Substitutions in an antibody Fv against a DUF493 domain-containing protein

The target is a DUF493 domain-containing protein from Ceratopteris richardii.

Target sequence: MANGVDRSVEIIEGPEPGYFEVHVRCPKRPTVVELVIIAVERMSSRLYSLNLSMEPSISLSVVAKKAEGRTSEDLAILHDMLKALIDVP

Starting Fv, numbered sequentially along each chain: VH: QVQLQESGAGLVKPSETLSLTCGVAGGSISSHSWSWIRQPPGKGLEWIGEINKYRTTLYNPSLKSRVTISVDTSKSQFSLKLSSVTAADTAVYYCARLNMEGGRTPYYDYWGQGTLVTVSS VL: DIQMTQSPSILSASVGDRVTITCRASQSIYKFLAWYQQKPGKAPTLVIYDASTLASGVPSRFSGTESGTEFTLTISSLQPDDFATYYCQQNMLFPVTFGQGTKLEIK

This is the structural model for those sequences.
Amino acid sequence: MANGVDRSVEIIEGPEPGYFEVHVRCPKRPTVVELVIIAVERMSSRLYSLNLSMEPSISLSVVAKKAEGRTSEDLAILHDMLKALIDVP
Amino acid sequence: QVQLQESGAGLVKPSETLSLTCGVAGGSISSHSWSWIRQPPGKGLEWIGEINKYRTTLYNPSLKSRVTISVDTSKSQFSLKLSSVTAADTAVYYCARLNMEGGRTPYYDYWGQGTLVTVSS
Amino acid sequence: DIQMTQSPSILSASVGDRVTITCRASQSIYKFLAWYQQKPGKAPTLVIYDASTLASGVPSRFSGTESGTEFTLTISSLQPDDFATYYCQQNMLFPVTFGQGTKLEIK
Repeated sequence: MANGVDRSVEIIEGPEPGYFEVHVRCPKRPTVVELVIIAVERMSSRLYSLNLSMEPSISLSVVAKKAEGRTSEDLAILHDMLKALIDVP
Repeated sequence: QVQLQESGAGLVKPSETLSLTCGVAGGSISSHSWSWIRQPPGKGLEWIGEINKYRTTLYNPSLKSRVTISVDTSKSQFSLKLSSVTAADTAVYYCARLNMEGGRTPYYDYWGQGTLVTVSS
Repeated sequence: DIQMTQSPSILSASVGDRVTITCRASQSIYKFLAWYQQKPGKAPTLVIYDASTLASGVPSRFSGTESGTEFTLTISSLQPDDFATYYCQQNMLFPVTFGQGTKLEIK
């Protein structure tokens, strides 16, 4: 893990319509994994996979499908939500 | 037309467990997220916790060790248990449905009418 | 936790008045704010979501605005039916939090 980038959020759409990936890295903190999963779930009709590594810090990847009516603009909002969530010391 | 109705004992003794059930009619309980929210008499609203469609729960940290929320899809119900109650837990308890439709921020679109639970020795 | 601070706690006004209720978030919550109306003995009902969008069936005299972390609920011409307590609520980060409420008294 690169300690020079200790907090990051990346959201990647596709290539299949409606699918997206969320990649979060942040320091360990109580409940942070649960909060990220719930935030992603609020934008999703289905979660397909979740991969978590906790050493030396949190690295979480989620593959999901957007809930009906959600758009790329909603994923931009999700990005901002996740940034706010992980920016807490 | 979704309707929510709280039920359970209105009087609970200190140190015992408060237990409530919310019946959900006119909608699918398994497709939404559901919350418990309480209001002490004459005071404001306090969020207790939420259970989502994947059965993941999230609780207010101020109550976390005492709260359990669960769903029974066969009965179209979700439930609250709050352990080790004190007089401070006296409140009107509401169940509510979270709306998360696309293009919108989350809000509570349906509420039960509320049930008063009094904690008294 | 995100604190939601409402003002005033009690607002007295006459029918026909323009009234404004303020809610301030302790940090940015973007548009993740709802306003609820609660009448005595009843559950809250939605007035505004997305900070400024009027809920279905709510009279057009109600409006919401956002400026930074400050949110307002305005009733342009107060009616007798508007007597109630109003709550703002953020749902951006957990725990979900409400303002302390504003009691609107018509007199």

Every structure and binding outcome here is computed, and none comes from measurement.

1. Problem: Tell me whether F to Y at VL position 94 is predicted to bind better or worse than the starting design, the initial reference. Solution: Worse. In CDR-L3, F94 rests against target L35, I38 and R42, whereas the tyrosine candidate cannot be placed reliably. Tyrosine adds only a hydroxyl, which probably sits poorly beside the nonpolar L35 and I38.

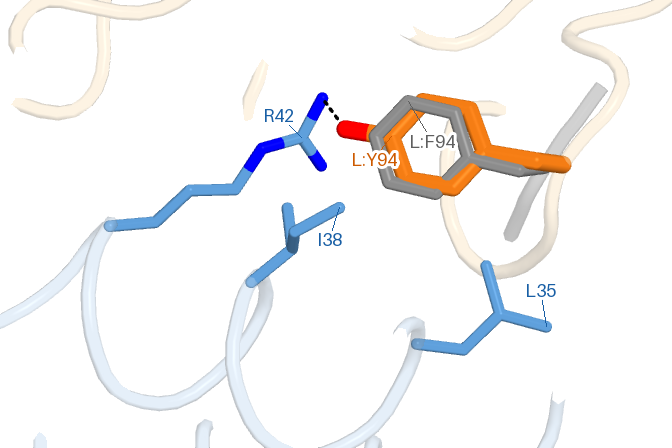
F to Y at VL position 94, with the old side chain gray, the new one orange, and target L35, I38 and R42 blue. Here and below, any dashes link polar atoms that lie close in one sampled model; a bond that most other predictions lack is treated as absent in the text.

2. Problem: Is predicted binding enhanced by K to S at VH position 53 with L to E at VL position 93? Solution: No, greatly diminished. K53 in CDR-H2 only grazes target E41, S44 and S45, while L93 in CDR-L3 lies against target L85. The candidate has no dependable pose. Replacing a hydrophobic contact with a charge is a plausible cost, but neither substitution is tested alone.

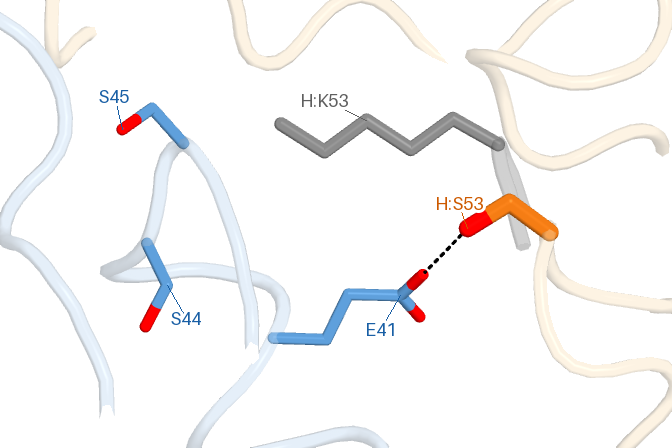
K to S at VH position 53, with target E41, S44 and S45.

3. Problem: Does G to D at VH position 103 give better predicted affinity than the reference has? Solution: No, poorer. This CDR-H3 glycine lightly touches the target loop at G69 and R70, and with aspartate the binding geometry becomes uncertain. A carboxylate may be unwelcome near target E68, though the contacts do not establish this.

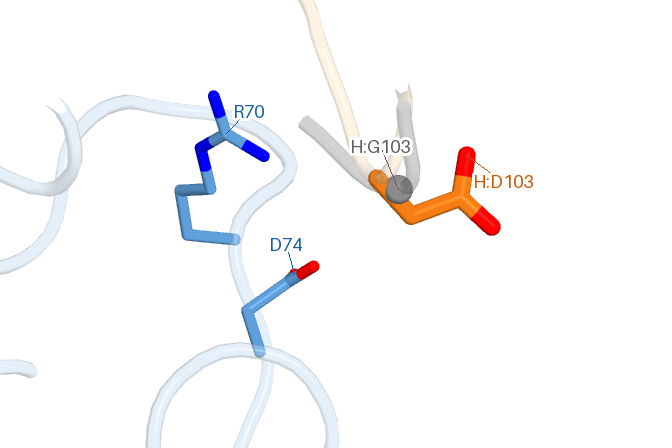
G to D at VH position 103, laid onto the reference pose, with target R70 and D74.

4. Problem: Would one anticipate weaker predicted binding from L to W at VH position 58 with N to R at VL position 91? Solution: Yes, far weaker binding is predicted. L58 in CDR-H2 meets target L35 and I38, and N91 in CDR-L3 hydrogen-bonds to target R42. No convincing complex emerges for the candidate. Tryptophan may crowd the helix and arginine may repel R42, but their effects cannot be separated.

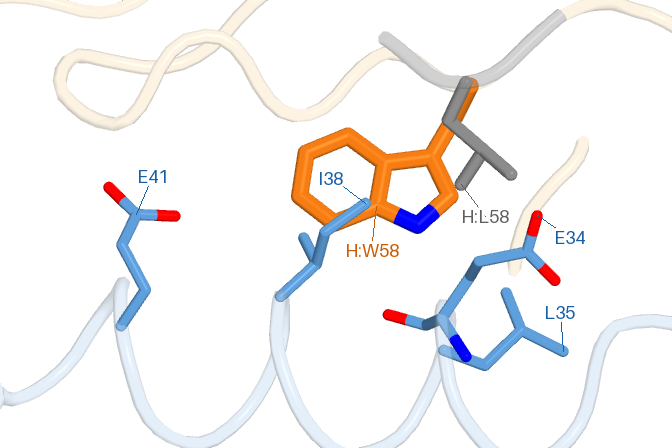
L to W at VH position 58, laid onto the reference pose, with target E34, L35, I38 and E41.

5. Problem: Sort Y to H at VH position 54 with R to E at VH position 104 by predicted binding: stronger, weaker or unchanged. Solution: A weaker predicted binder. Y54 in CDR-H2 lies on target E41 and L47 and hydrogen-bonds to the L47 backbone, while the backbone of R104 in CDR-H3 bonds to target R70. The new contacts are uncertain. Histidine may fall short of L47, glutamate may bring an unfavorable charge, or both.

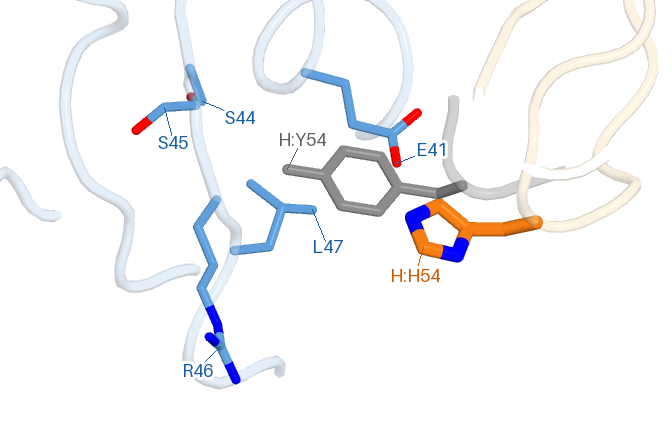
Y to H at VH position 54, with target E41, S45, R46 and L47.

6. Problem: Tell me whether G to W at VH position 102 leaves modelled binding better or worse. Solution: Far worse. G102 in CDR-H3 skims target E68 and G69, and the tryptophan candidate finds no trustworthy placement. The two loops may pass too closely to admit a large ring.

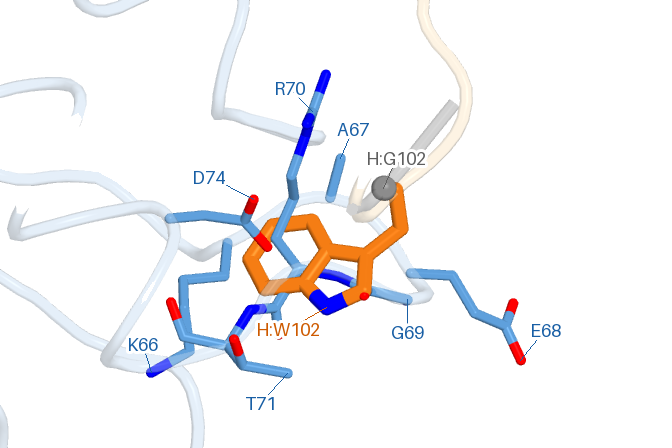
G to W at VH position 102, laid onto the reference pose, with target E68, G69, R70 and their neighbors.

7. Problem: Is computed binding enhanced by G to H at VH position 102? Solution: No, greatly diminished. The light contact with target E68 and G69 again gives way to an uncertain pose. Since a smaller, more polar ring also fares badly, this position probably needs glycine's small size or backbone freedom.

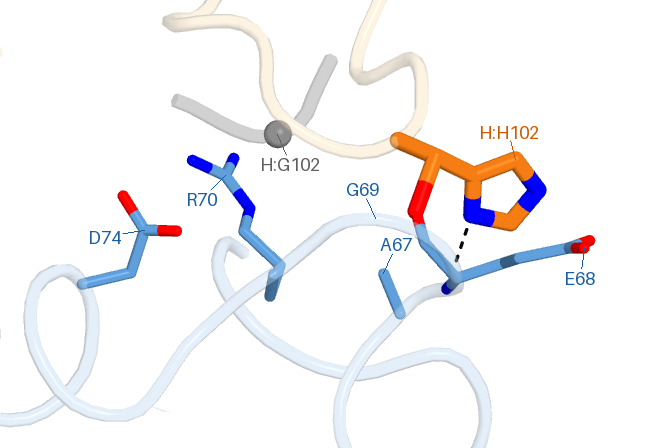
G to H at VH position 102, with target E68, G69 and R70.

8. Problem: Does N to R at VH position 52 improve predicted affinity over the reference? Solution: No, it is poorer. N52 in CDR-H2 sits against target E41. Arginine could in principle pair with that glutamate, but no reliable arrangement appears, perhaps because the side chain is too long for the space.

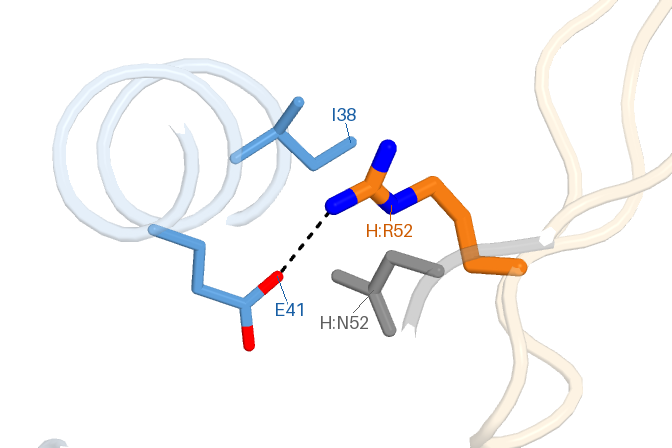
N to R at VH position 52, with target I38 and E41.

9. Problem: Would one expect E to Q at VH position 50 to bind less well than the reference? Solution: Yes, much weaker binding is expected. E50 in CDR-H2 forms a salt bridge with target R42, and the glutamine candidate has no well-defined pose. Glutamine keeps nearly the same shape without the charge, which suggests that the charge pairing matters. The starting design remains the reference.

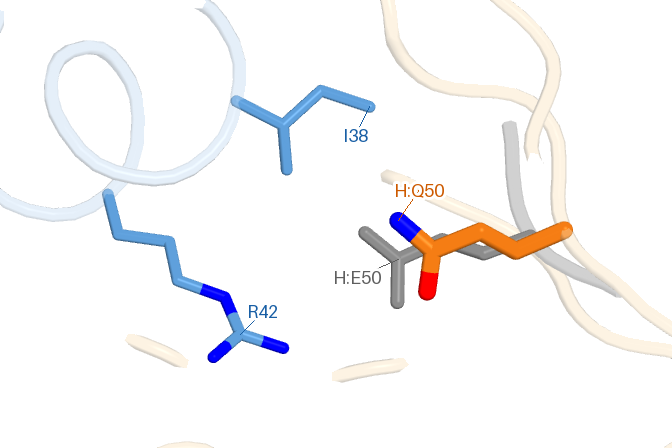
E to Q at VH position 50, with target I38 and R42.

10. Problem: Sort F to W at VL position 32 by modelled binding: stronger, weaker or unchanged. Solution: A stronger predicted binder. F32 in CDR-L1 contacts target I77 and M81, and tryptophan keeps both while reaching target M43. VL L93 also gains contact with target A84. The larger ring seems to cover this hydrophobic patch more fully. The candidate becomes the reference.

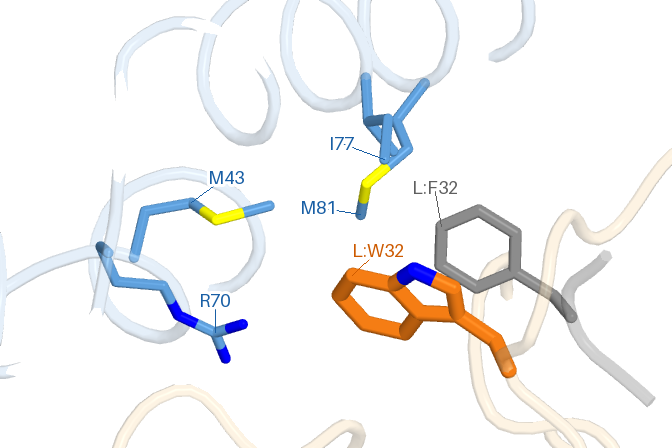
F to W at VL position 32, with target M43, R70, I77 and M81.

11. Problem: Tell me whether L to V at VH position 58 with M to Y at VL position 92 leaves predicted binding better or worse. Solution: Better. V58 keeps target L35 and I38 and adds E34. In CDR-L3, M92 meets only target M81, whereas Y92 also reaches target I77 and hydrogen-bonds to the M81 backbone. Either may improve the fit to the helices, so neither takes sole credit. Both are carried into the reference.

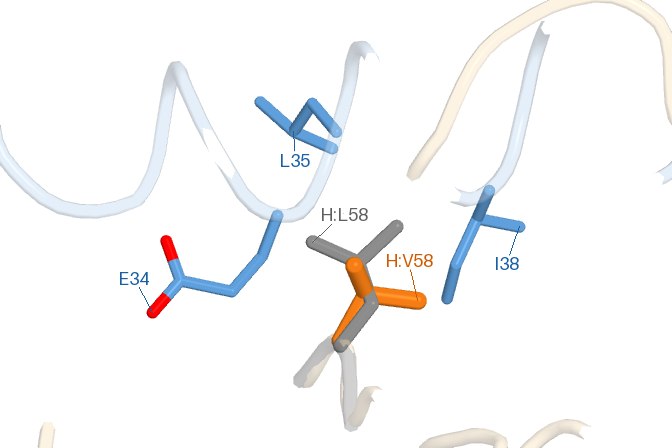
L to V at VH position 58, with target E34, L35 and I38.

12. Problem: Is modelled binding enhanced by F to E at VL position 94? Solution: No, sharply diminished. The ring that meets target L35, I38 and R42 is gone, and no credible pose remains. Any attraction to R42 is probably outweighed by the cost of burying a charge against nonpolar side chains.

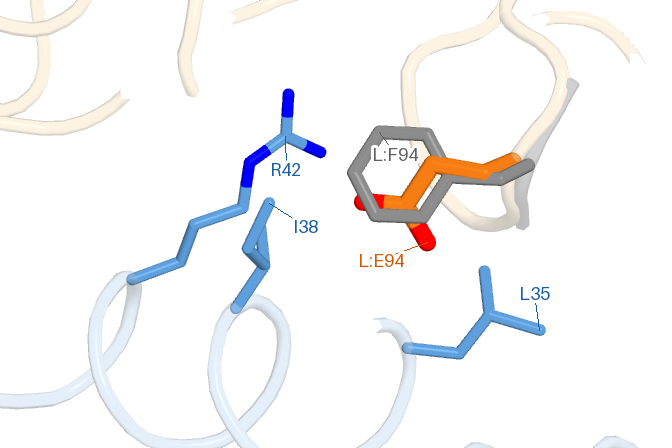
F to E at VL position 94, laid onto the reference pose, with target L35, I38 and R42.

13. Problem: Does G to P at VH position 103 with R to N at VH position 104 give better predicted affinity? Solution: No, about equal. In the current reference, the G103 backbone hydrogen-bonds to target R70 and the target E68 backbone. Proline, which has no amide hydrogen, loses the E68 bond but keeps R70 and rests on target G69. N104 retains arginine's backbone bond to R70, suggesting that the main chain matters most there. Neither substitution is kept.

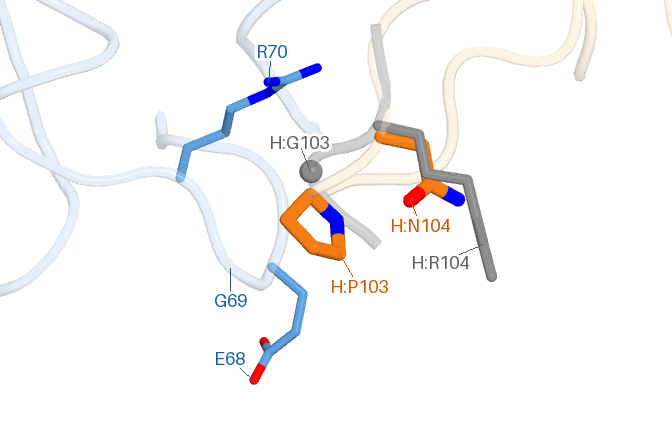
G to P at VH position 103 and R to N at VH position 104, with target E68, G69 and R70.

14. Problem: Would one anticipate weaker computed binding from S to G at VH position 33? Solution: No, comparable binding is predicted. S33 in CDR-H1 just brushes target E41, and glycine makes no lasting contact. VH N52 gains a hydrogen bond to E41, while VH K53 loses its bond to the target S45 backbone and VH Y54 loses both its packing and its bond with target L47. These changes may offset each other. The reference keeps serine.

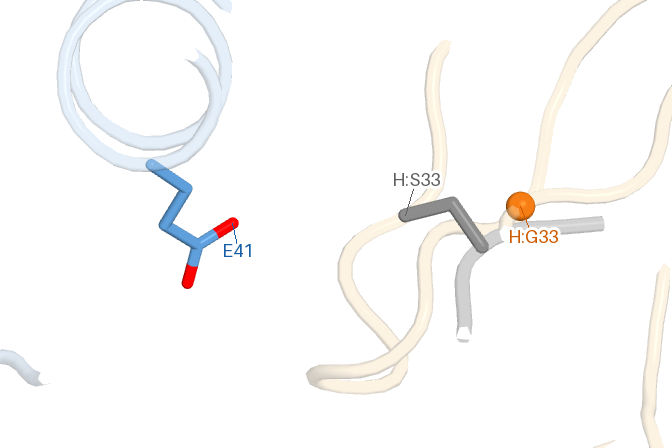
S to G at VH position 33, with target E41.

15. Problem: Sort Y to S at VL position 92 by computed binding: stronger, weaker or unchanged. Solution: A far weaker predicted binder. Y92 covers target I77 and M81 and bonds to the M81 backbone, but serine scarcely reaches M81. VL L93 also loses target L85. The patch apparently needs a sizeable side chain, and tyrosine stays.

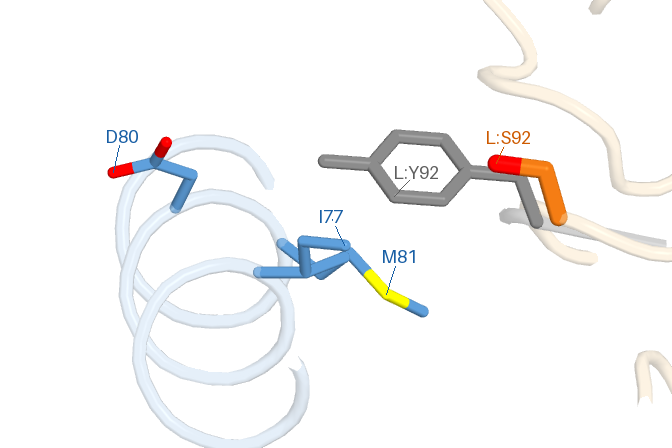
Y to S at VL position 92, with target I77, D80 and M81.

16. Problem: Tell me whether Y to M at VL position 30 leaves computed binding better or worse. Solution: Far worse. In the reference, this CDR-L1 tyrosine leans on target I77 and hydrogen-bonds to target D80. Methionine holds no consistent contact, and VL L93 again loses target L85. The ring and its hydroxyl probably both contribute, and Y30 is retained.

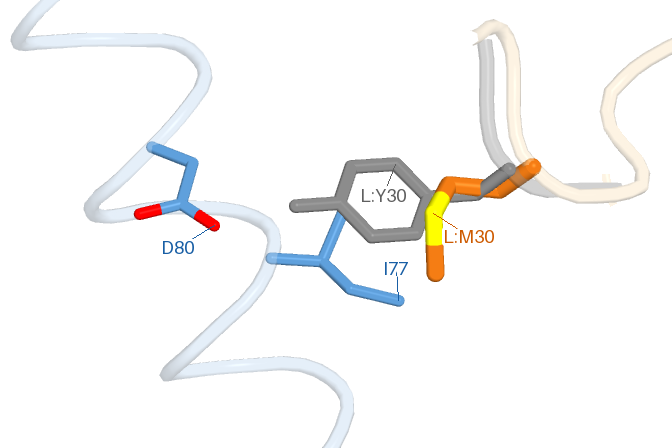
Y to M at VL position 30, with target I77 and D80.

17. Problem: Is predicted binding enhanced by F to P at VL position 94? Solution: Yes, enhanced. Of phenylalanine's target partners, L35, I38 and R42, proline keeps only L35. VH N52 gains contact with I38, but VL N91 loses a backbone hydrogen bond to R42, and VH E50 comes near the like-charged target E41. The contacts do not explain the gain. Proline may stiffen CDR-L3 while avoiding the polar groups of tyrosine and glutamate. It is carried forward.

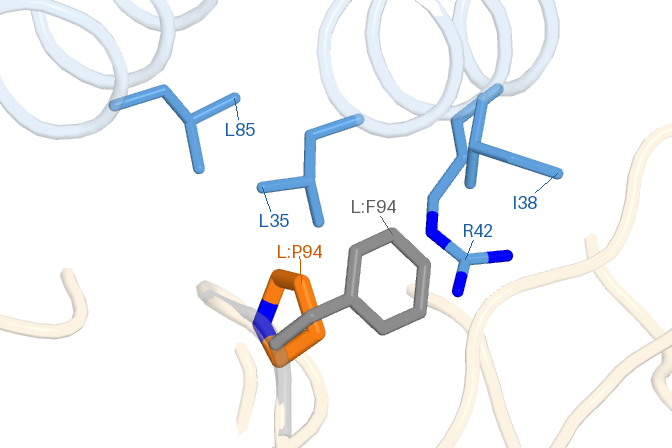
F to P at VL position 94, with target L35, I38, R42 and L85.

The best design overall is candidate 17, which is predicted to bind far better than the start and has a confidently modelled interface. It combines L to V at VH position 58 with three VL substitutions: F to W at position 32, M to Y at position 92 and F to P at position 94.

Final Fv: VH: QVQLQESGAGLVKPSETLSLTCGVAGGSISSHSWSWIRQPPGKGLEWIGEINKYRTTVYNPSLKSRVTISVDTSKSQFSLKLSSVTAADTAVYYCARLNMEGGRTPYYDYWGQGTLVTVSS VL: DIQMTQSPSILSASVGDRVTITCRASQSIYKWLAWYQQKPGKAPTLVIYDASTLASGVPSRFSGTESGTEFTLTISSLQPDDFATYYCQQNYLPPVTFGQGTKLEIK

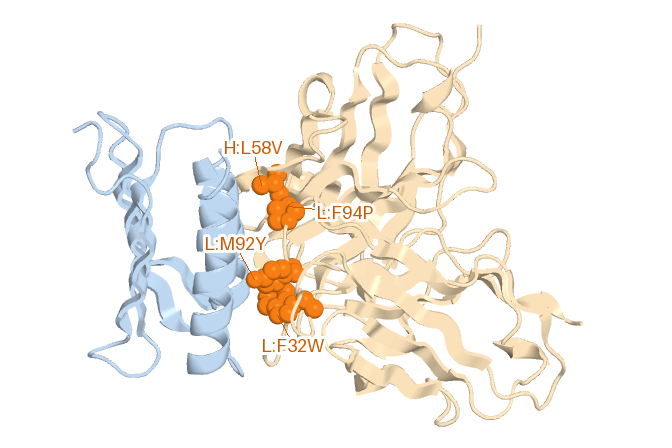
The whole final complex, with the target pale blue, the binder pale orange and the side chains that differ from the start as orange spheres.

The predictions favor a binder that surrounds target R42, with an acidic side chain at VH 50, a hydrogen bond from VL N91 and packing from VH M100 and P106. Along the target's helical surface from I77 to L85, they favor large aromatic or hydrophobic VL residues: tyrosine at 30, tryptophan at 32, tyrosine at 92 and, less certainly, leucine at 93. Beside target L35 and I38, compact nonpolar residues fare best, namely proline at VL 94 and possibly valine at VH 58. VH N52 and Y54 hold target E41, with Y54 extending to target L47, while CDR-H3 meets the target loop from E68 to R70 through its backbone.

The predictions disfavor neutralizing VH E50, placing a hydroxyl or negative charge at VL 94, shrinking VL 92 to serine and swapping VL Y30 for methionine. They also weigh against arginine at VH 52, bulky rings in place of glycine at VH 102 and aspartate at VH 103.